# Reshaping a nanobody against a DUF721 protein

The target was a DUF721 domain-containing protein from a Planctomycetota bacterium. The site was a mostly helical patch with a loop at its edge.

Target: MDSSRHGNPVLVREYISRLLHQRGWTRTSEYRAVFSAWERTIPESIAKRSKPVSFRSGRLIVVVSSAPLLDELRCFRSSEFLNLLNSDLGSHPESRNVVVQKLVFKSA

Starting nanobody: QVQLVESVGGLVQPGDSLRLSCAASGPDYILEHLAWFRQVPGKEREFVSHIDSSGKPYYADSVEGRFTISRDSAKRTVYLQMNTLAPEDTAAYYCAAKYKSENSNNDDNYQVSWGQGTLVTVSS

Modelled complex:
Amino acid sequence: MDSSRHGNPVLVREYISRLLHQRGWTRTSEYRAVFSAWERTIPESIAKRSKPVSFRSGRLIVVVSSAPLLDELRCFRSSEFLNLLNSDLGSHPESRNVVVQKLVFKSA
Amino acid sequence: QVQLVESVGGLVQPGDSLRLSCAASGPDYILEHLAWFRQVPGKEREFVSHIDSSGKPYYADSVEGRFTISRDSAKRTVYLQMNTLAPEDTAAYYCAAKYKSENSNNDDNYQVSWGQGTLVTVSS
């Protein structure tokens, strides 16, 4: 039987925290923070035609549904948007330690 | 740091043509991509046209057929020929250049320079 039914609230909290750390759930929170920052900071006309799909090892991968837009983002807007994302992440307490190192744009 | 200077824009009437130029100065890096963007005050910067190192042009749907981008590698200059201008083309026009700077063999050592912009006004 699961003895957690009678567990001390502090012990349950500590167990849940350790499980999140061991299974990499802290990184899942970082992915969510970065995806939310994309939606908050990127111009709506671009955000509608793009979708962040992965954040791993500091790399944010964004798929783009329009070939002309993909060219624009890859060639000219990557540094600009990287700076916008990191500025937004740094302005929120829950994400101030999250940094996007590189934006990678791919076709859908 | 490559610096970009756009030609003086202008005030024109609908249907007129205008040619913009943008010249690079500073370090003699190869300009792999050259582009024009435009911005109406209070709106986001909008892509207009791009020309790569092979001379292949790309256009936003809103300007294709009316605008022509070209480059002169010897003069390190990009041009935008704007025909059949309409009031919706009124904006500050910016040139941009993407280049690999310094002695790094790292593919991540690309930089983008922007011009300060030049105003084009199309009015009746």
């Amino acid at each position: 039987m699961d003895s957690s039914r009678h567990g001390n609230p502090v012990l349950v909290r500590e167990y849940i925290s350790r499980l999140l750390h061991q299974r990499g759930w802290t990184r899942t929170s970082e992915y969510r923070a970065v995806f939310s920052a994309w939606e908050r900071t990127i111009p709506e006309s671009i955000a509608k035609r793009s979708k962040p799909v992965s954040f791993r090892s500091g790399r944010l991968i964004v798929v783009v549904s329009s070939a002309p837009l993909l060219d624009e983002l890859r060639c000219f807007r990557s540094s600009e948007f990287l700076n916008l994302l990191n500025s937004d992440l740094g302005s929120h307490p829950e994400s101030r330690n999250v940094v996007v190192q590189k934006l990678v744009f791919k076709s859908a | 740091q490559v610096q970009l200077v756009e030609s003086v824009g202008g005030l024109v009437q609908p249907g007129d043509s205008l040619r913009l130029s943008c010249a690079a100065s500073g370090p003699d890096y190869i300009l792999e991509h050259l582009a024009w963007f435009r911005q109406v005050p209070g709106k986001e910067r909008e892509f207009v046209s791009h020309i790569d190192s092979s001379g292949k042009p790309y256009y936003a749907d809103s300007v294709e057929g009316r605008f022509t981008i070209s480059r002169d590698s010897a003069k390190r200059t990009v041009y935008l020929q704007m025909n059949t201008l309409a009031p919706e083309d009124t904006a500050a026009y910016y040139c941009a250049a993407k280049y690999k700077s310094e002695n790094s063999n790292n593919d991540d050592n690309y930089q983008v320079s922007w011009g300060q912009g030049t105003l084009v006004t199309v009015s009746s």

Nothing was assayed: all structures and effects on binding were computed predictions. Numbering runs sequentially along each chain, not by an antibody scheme.

Initially, binder His33, Ala35, Phe37, His50, Ala96 and Val112 surrounded target Phe76. His50 also hydrogen-bonded to target Asp71, and binder Lys98 to the backbone of target Arg74. Each step modified the best design so far, called the template.

## Step 1: Leu34→Glu + Ala35→Tyr + Asp108→Gly

These replacements made predicted binding weaker, and the template stayed. No reliable complex emerged. Ala35 in CDR1 had lain against target Phe76, where tyrosine may not have fitted, but glycine also removed the carboxylate that had paired with target Lys102.

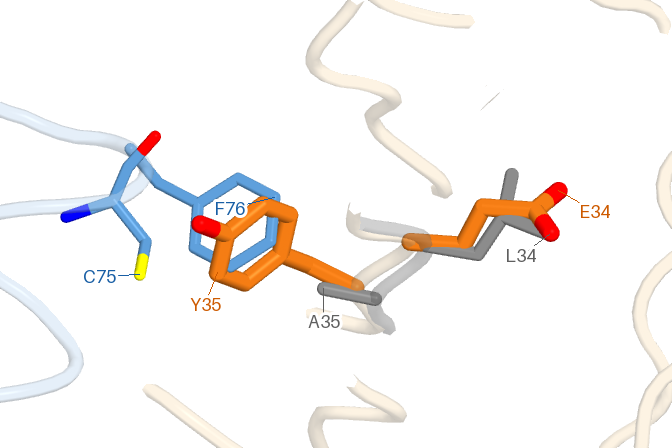
Ala35→Tyr + Leu34→Glu overlaid on the earlier pose, with old side chains gray, new ones orange, and target Cys75 and Phe76 blue. These views use one predicted model apiece and draw its polar contacts as dashes; some don't hold up in repeat predictions, and the text doesn't count them.

## Step 2: Tyr58→Phe + Ala96→Ser + Lys98→Pro

With this set, the binder was expected to bind less tightly, and it was dropped. Its placement became uncertain. Proline could not donate Lys98's hydrogen bond to target Arg74, and serine brought a hydroxyl toward the nonpolar ring of target Phe76; either could have hurt.

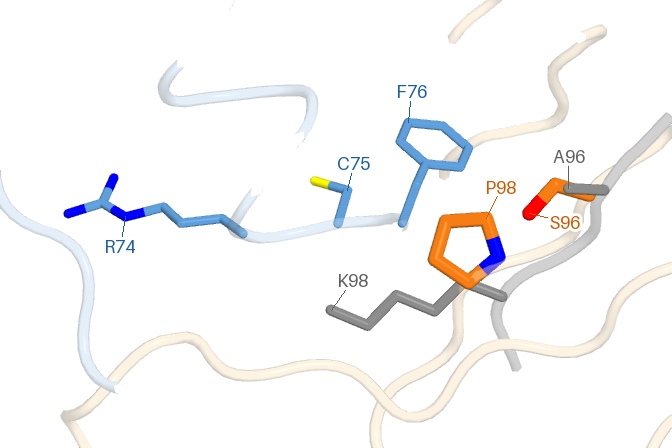
Lys98→Pro + Ala96→Ser beside target Arg74, Cys75 and Phe76.

## Step 3: Leu34→Phe + Tyr58→Glu + Lys98→Arg

Following these replacements, the modelled binder bound about as strongly as before, so the template stood. Arginine preserved lysine's charge, its bond to target Arg74 and its contact with target Cys75. Binder positions 34 and 58 still only grazed the surface.

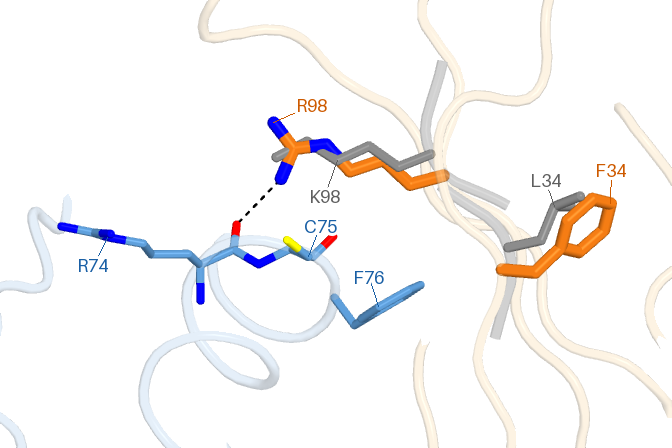
Lys98→Arg + Leu34→Phe near target Arg74, Cys75 and Phe76.

## Step 4: Ala35→Leu + Ala96→Ile + Val112→Lys

With these included, the binder was predicted to underperform the template, which was retained. All three original side chains had touched target Phe76. The variant found no convincing pose, plausibly because it crowded that ring and put a charge beside it.

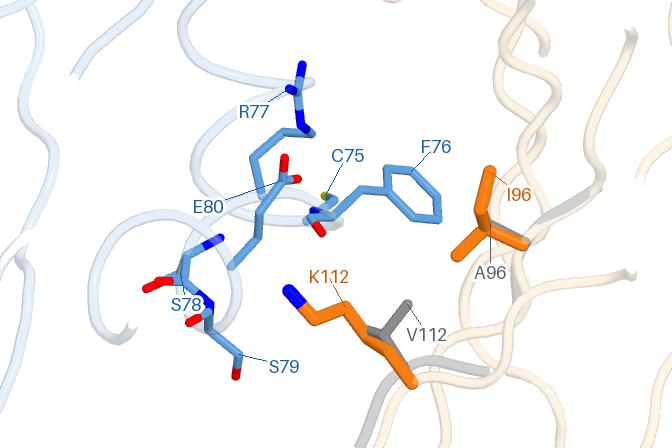
Val112→Lys + Ala96→Ile overlaid on the earlier pose, with target residues Cys75 through Glu80.

## Step 5: Tyr58→Thr + Asp107→Glu

This variant seemed, by prediction, to bind more strongly, and it became the template. In CDR2, Tyr58 had merely brushed target Asp71, whereas threonine settled against target Pro68 and Asp71. Binder His50 gained packing on that aspartate too. Position 107 made no lasting contact either way, so the compact threonine was the likelier cause, though it was not tested alone.

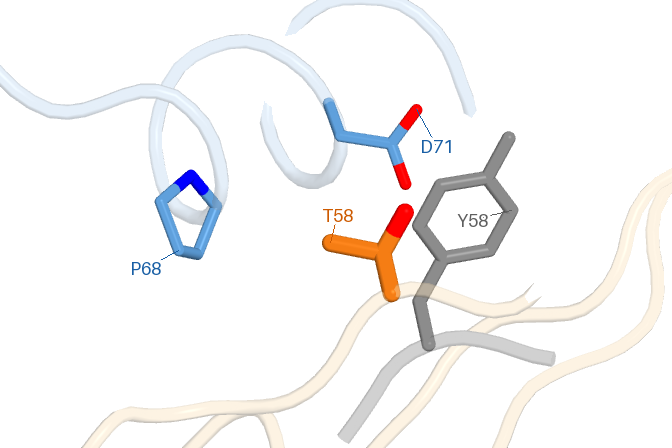
Tyr58→Thr beside target Pro68 and Asp71.

## Step 6: His50→Arg + Glu107→Tyr + Val112→Asn

As for this combination, the binder ended up binding worse in the model and was discarded. Its pose was unresolved. Arginine could in principle pair with target Asp71, but may have been too long for histidine's place, while asparagine made a neighbor of target Phe76 polar.

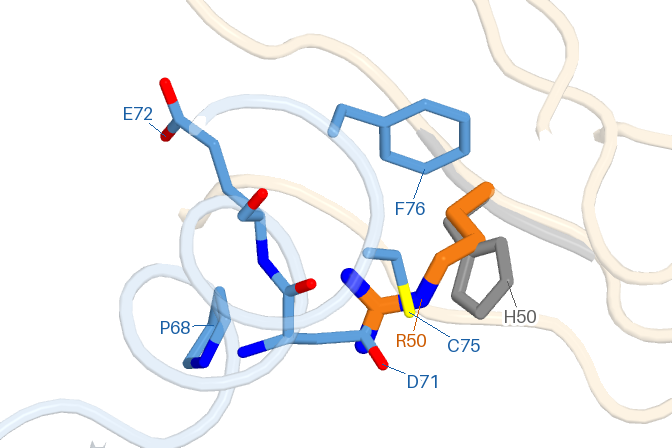
His50→Arg overlaid on the earlier pose, among target Pro68, Asp71, Glu72, Cys75 and Phe76.

## Step 7: Lys98→Arg + Asn106→Gln + Asp108→Gln

These CDR3 replacements made computed binding stronger, and all were carried forward. Arg98 kept lysine's contacts, adding a hydrogen bond to the backbone of target Cys75 and packing on target Phe76, as its broad guanidinium group allowed. Binder Glu44 gained a bond to the backbone of target Ser45.

Position 106 stayed out of contact. Asp108 had already lost its salt bridge in the template, and glutamine only skimmed target Lys102. Since Arg98 had also appeared in the neutral third step, any benefit probably depended on context.

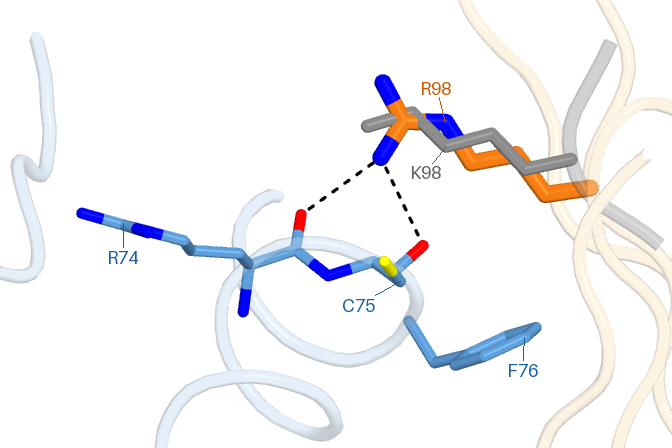
Lys98→Arg with target Arg74, Cys75 and Phe76.

## Step 8: His50→Tyr + Tyr110→Asp

With this pair, the binder was expected to bind far less tightly, and neither replacement was kept. It could not be placed reliably. Tyr110 had made no steady contact, so suspicion fell on position 50, where a larger ring may not have fitted between target Asp71 and Phe76.

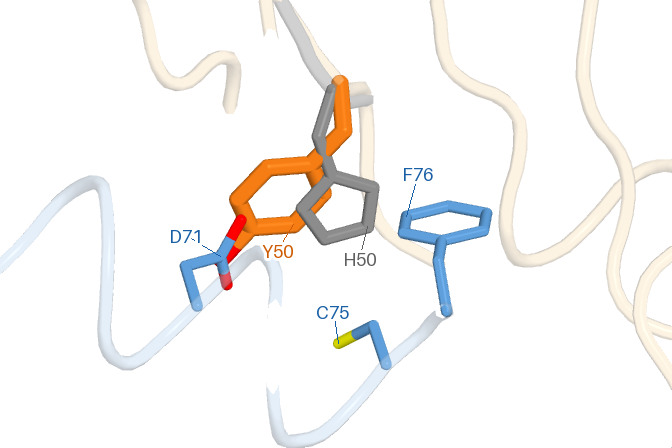
His50→Tyr overlaid on the earlier pose, near target Asp71, Cys75 and Phe76.

## Step 9: Ala35→Phe + Arg98→Phe

Following these replacements, predicted binding was much weaker, and the template held. No dependable pose remained. Phenylalanine at 98 could not reproduce arginine's bonds to the target backbone, and at 35 it probably competed for the space occupied by target Phe76.

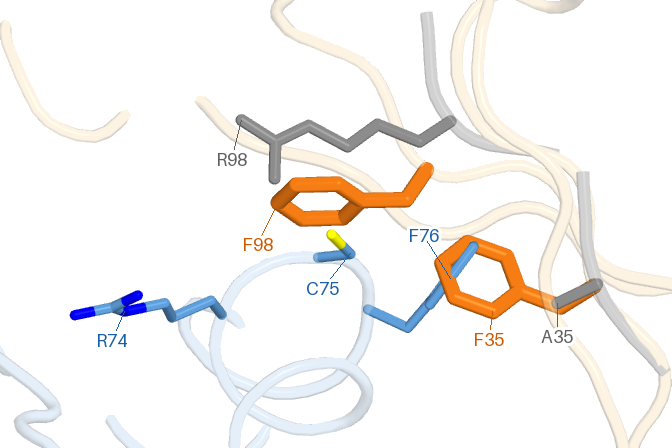
Arg98→Phe + Ala35→Phe overlaid on the earlier pose, beside target Arg74, Cys75 and Phe76.

## Step 10: Ser54→Tyr + Thr58→Tyr + Arg98→Lys

Carrying this set, the binder was predicted to fall short of the template and was set aside. Tyr58 and His50 no longer packed against target Asp71, and lysine gave up arginine's extra contacts with target Cys75 and Phe76. Position 54 remained uninvolved. A new contact between binder Trp114 and target Arg77 apparently did not offset the two reversions.

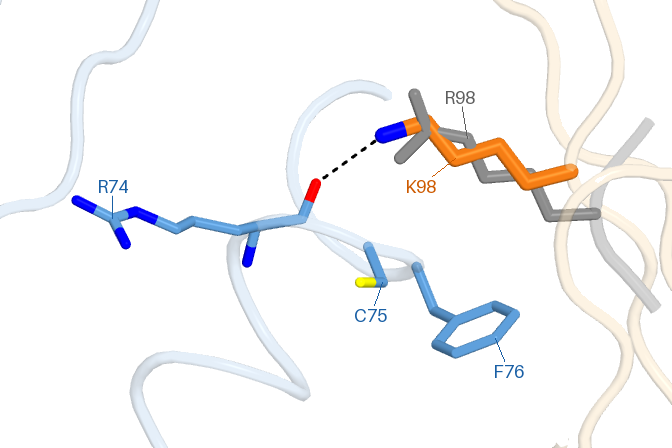
Arg98→Lys beside target Arg74, Cys75 and Phe76.

## Step 11: Leu34→Thr + Ala35→Leu + Tyr59→Lys

This variant appeared in the model to bind far less strongly and was rejected. It had no well-defined pose. Leu34 and Tyr59 had been marginal contacts, so crowding of target Phe76 from position 35 was again plausible, although every enlargement there came with other replacements.

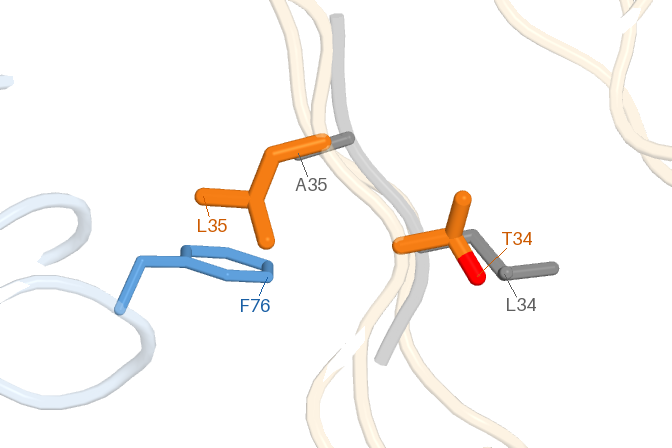
Ala35→Leu + Leu34→Thr overlaid on the earlier pose, with target Phe76.

## Step 12: Glu32→Leu + Thr58→Tyr + Tyr110→Gly

As for these replacements, predicted binding ended up worse, leaving the template unchanged. Tyrosine scarcely reached target Asp71, where threonine had packed, and binder His50 lost both its hydrogen bond and its packing there. Positions 32 and 110 had no steady contacts before or after, suggesting that Thr58 helped seat the histidine.

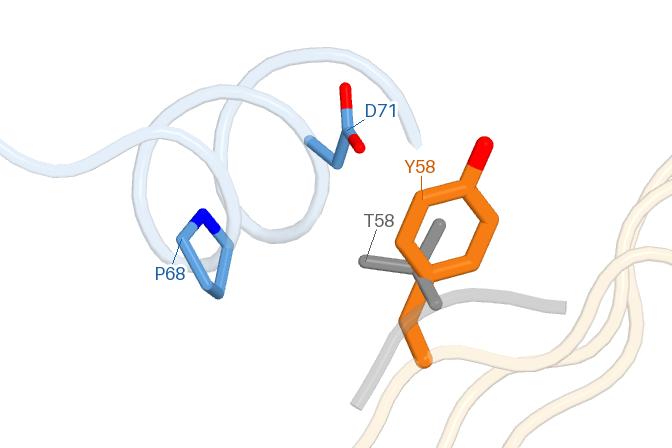
Thr58→Tyr near target Pro68 and Asp71.

## Step 13: Arg98→Ser + Val112→Ile

This pair made modelled binding weaker and was not adopted. Serine still bonded to the backbone of target Cys75, but no longer to Arg74, while isoleucine touched target Phe76 as valine had. At target Asp71, binder Thr58 traded packing for a hydrogen bond and His50 lost its bond, perhaps a poor exchange.

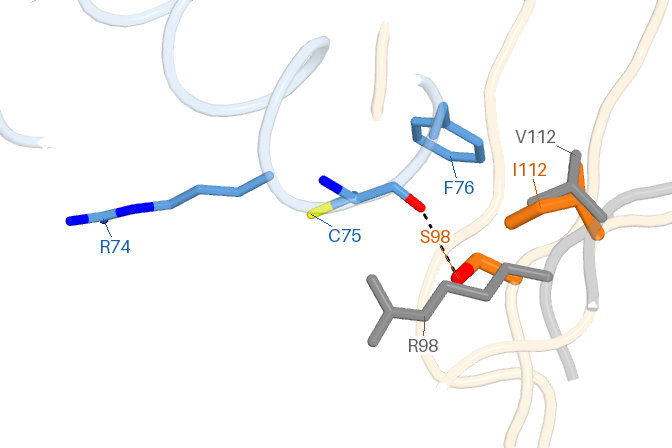
Arg98→Ser + Val112→Ile with target Arg74, Cys75 and Phe76.

## Step 14: His33→Asn + Tyr99→Ala

With these two, the binder was expected to bind more tightly, and it became the template. Asn33 largely relinquished histidine's contact with target Phe76, and position 99 remained off the interface. Binder His50 gained packing on target Cys75, yet Arg98 and Glu44 lost their bonds to the target backbone. The contacts did not readily explain the improvement.

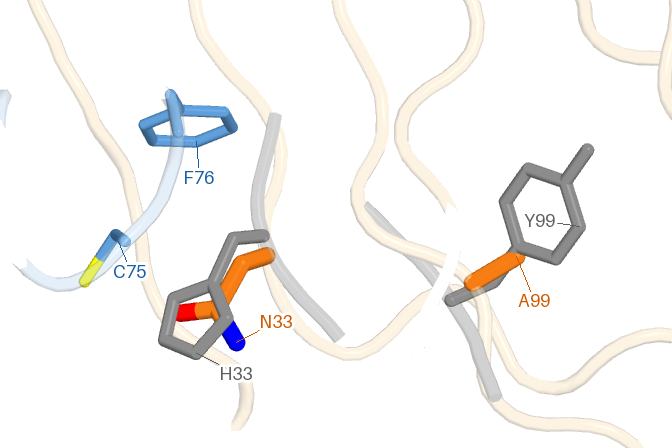
His33→Asn + Tyr99→Ala with target Cys75 and Phe76.

## Step 15: Leu34→Phe + Tyr59→Trp

Following this pair, the binder was computed to bind much more weakly, so the template remained. Both positions still made only glancing contacts, but binder His50 lost its hold on target Asp71 and Cys75. The added bulk may have shifted it indirectly. Phe34 had been tolerated in step 3, pointing toward tryptophan or the combination.

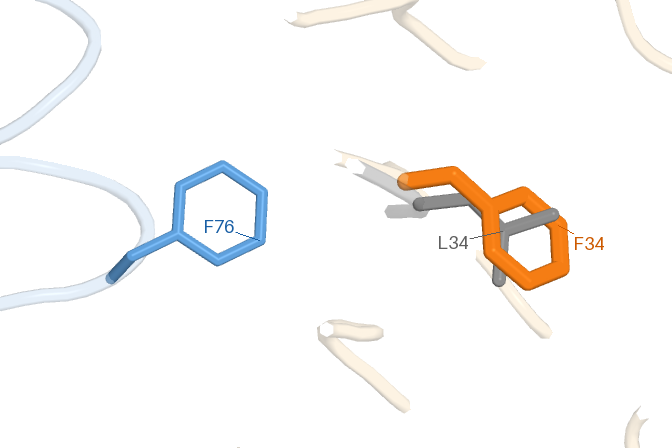
Leu34→Phe near target Phe76.

## Step 16: Thr58→Leu + Tyr110→Leu

With both leucines included, the binder was predicted to trail the template, and neither was kept. Leu58 preserved the packing on target Pro68 and Asp71. In this template, however, Tyr110 hydrogen-bonded to the backbone of target Ser79, which a leucine side chain could not do. That loss may have outweighed a new bond from binder Gln108 to the backbone of target Gln101.

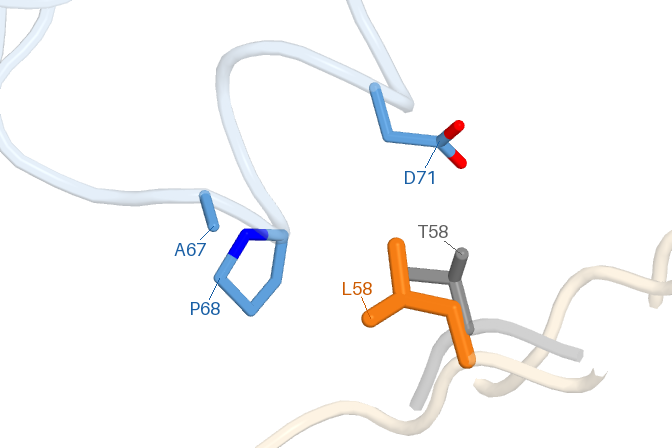
Thr58→Leu beside target Ala67, Pro68 and Asp71.

## The final design and the target's preferences

The best design came from step 14 and was predicted to bind far better than the start, with moderate confidence in its interface. It carried His33→Asn + Tyr58→Thr + Lys98→Arg + Tyr99→Ala + Asn106→Gln + Asp107→Glu + Asp108→Gln.

Final nanobody: QVQLVESVGGLVQPGDSLRLSCAASGPDYILENLAWFRQVPGKEREFVSHIDSSGKPTYADSVEGRFTISRDSAKRTVYLQMNTLAPEDTAAYYCAARAKSENSNQEQNYQVSWGQGTLVTVSS

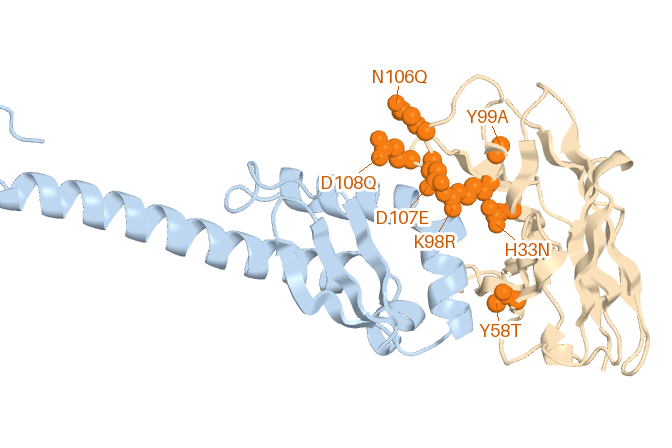
The final complex, with the target pale blue, the binder pale orange and side chains differing from the start as orange spheres.

The predictions favored a nonpolar pocket for target Phe76, lined by the binder's small Ala35 and Ala96 together with Phe37 and Val112. Framework residues extended the surface: Phe37 and Phe47 met target Glu72, Phe37 also met target Arg77, and Glu44 lay against target Pro43.

At target Asp71, they favored a hydrogen bond from His50, supported by a compact Thr58 that also touched target Pro68. Tyr110 supplied a bond to the backbone of target Ser79. Arginine was retained at binder position 98, although its hydrogen bonds did not persist.

Because replacements always came in groups, the cautions remained inferences. The predictions argued against bulk at binder positions 35 and 96, polar or charged residues at 112, a return to tyrosine at 58, and anything that replaced His50 or drew it away from target Asp71.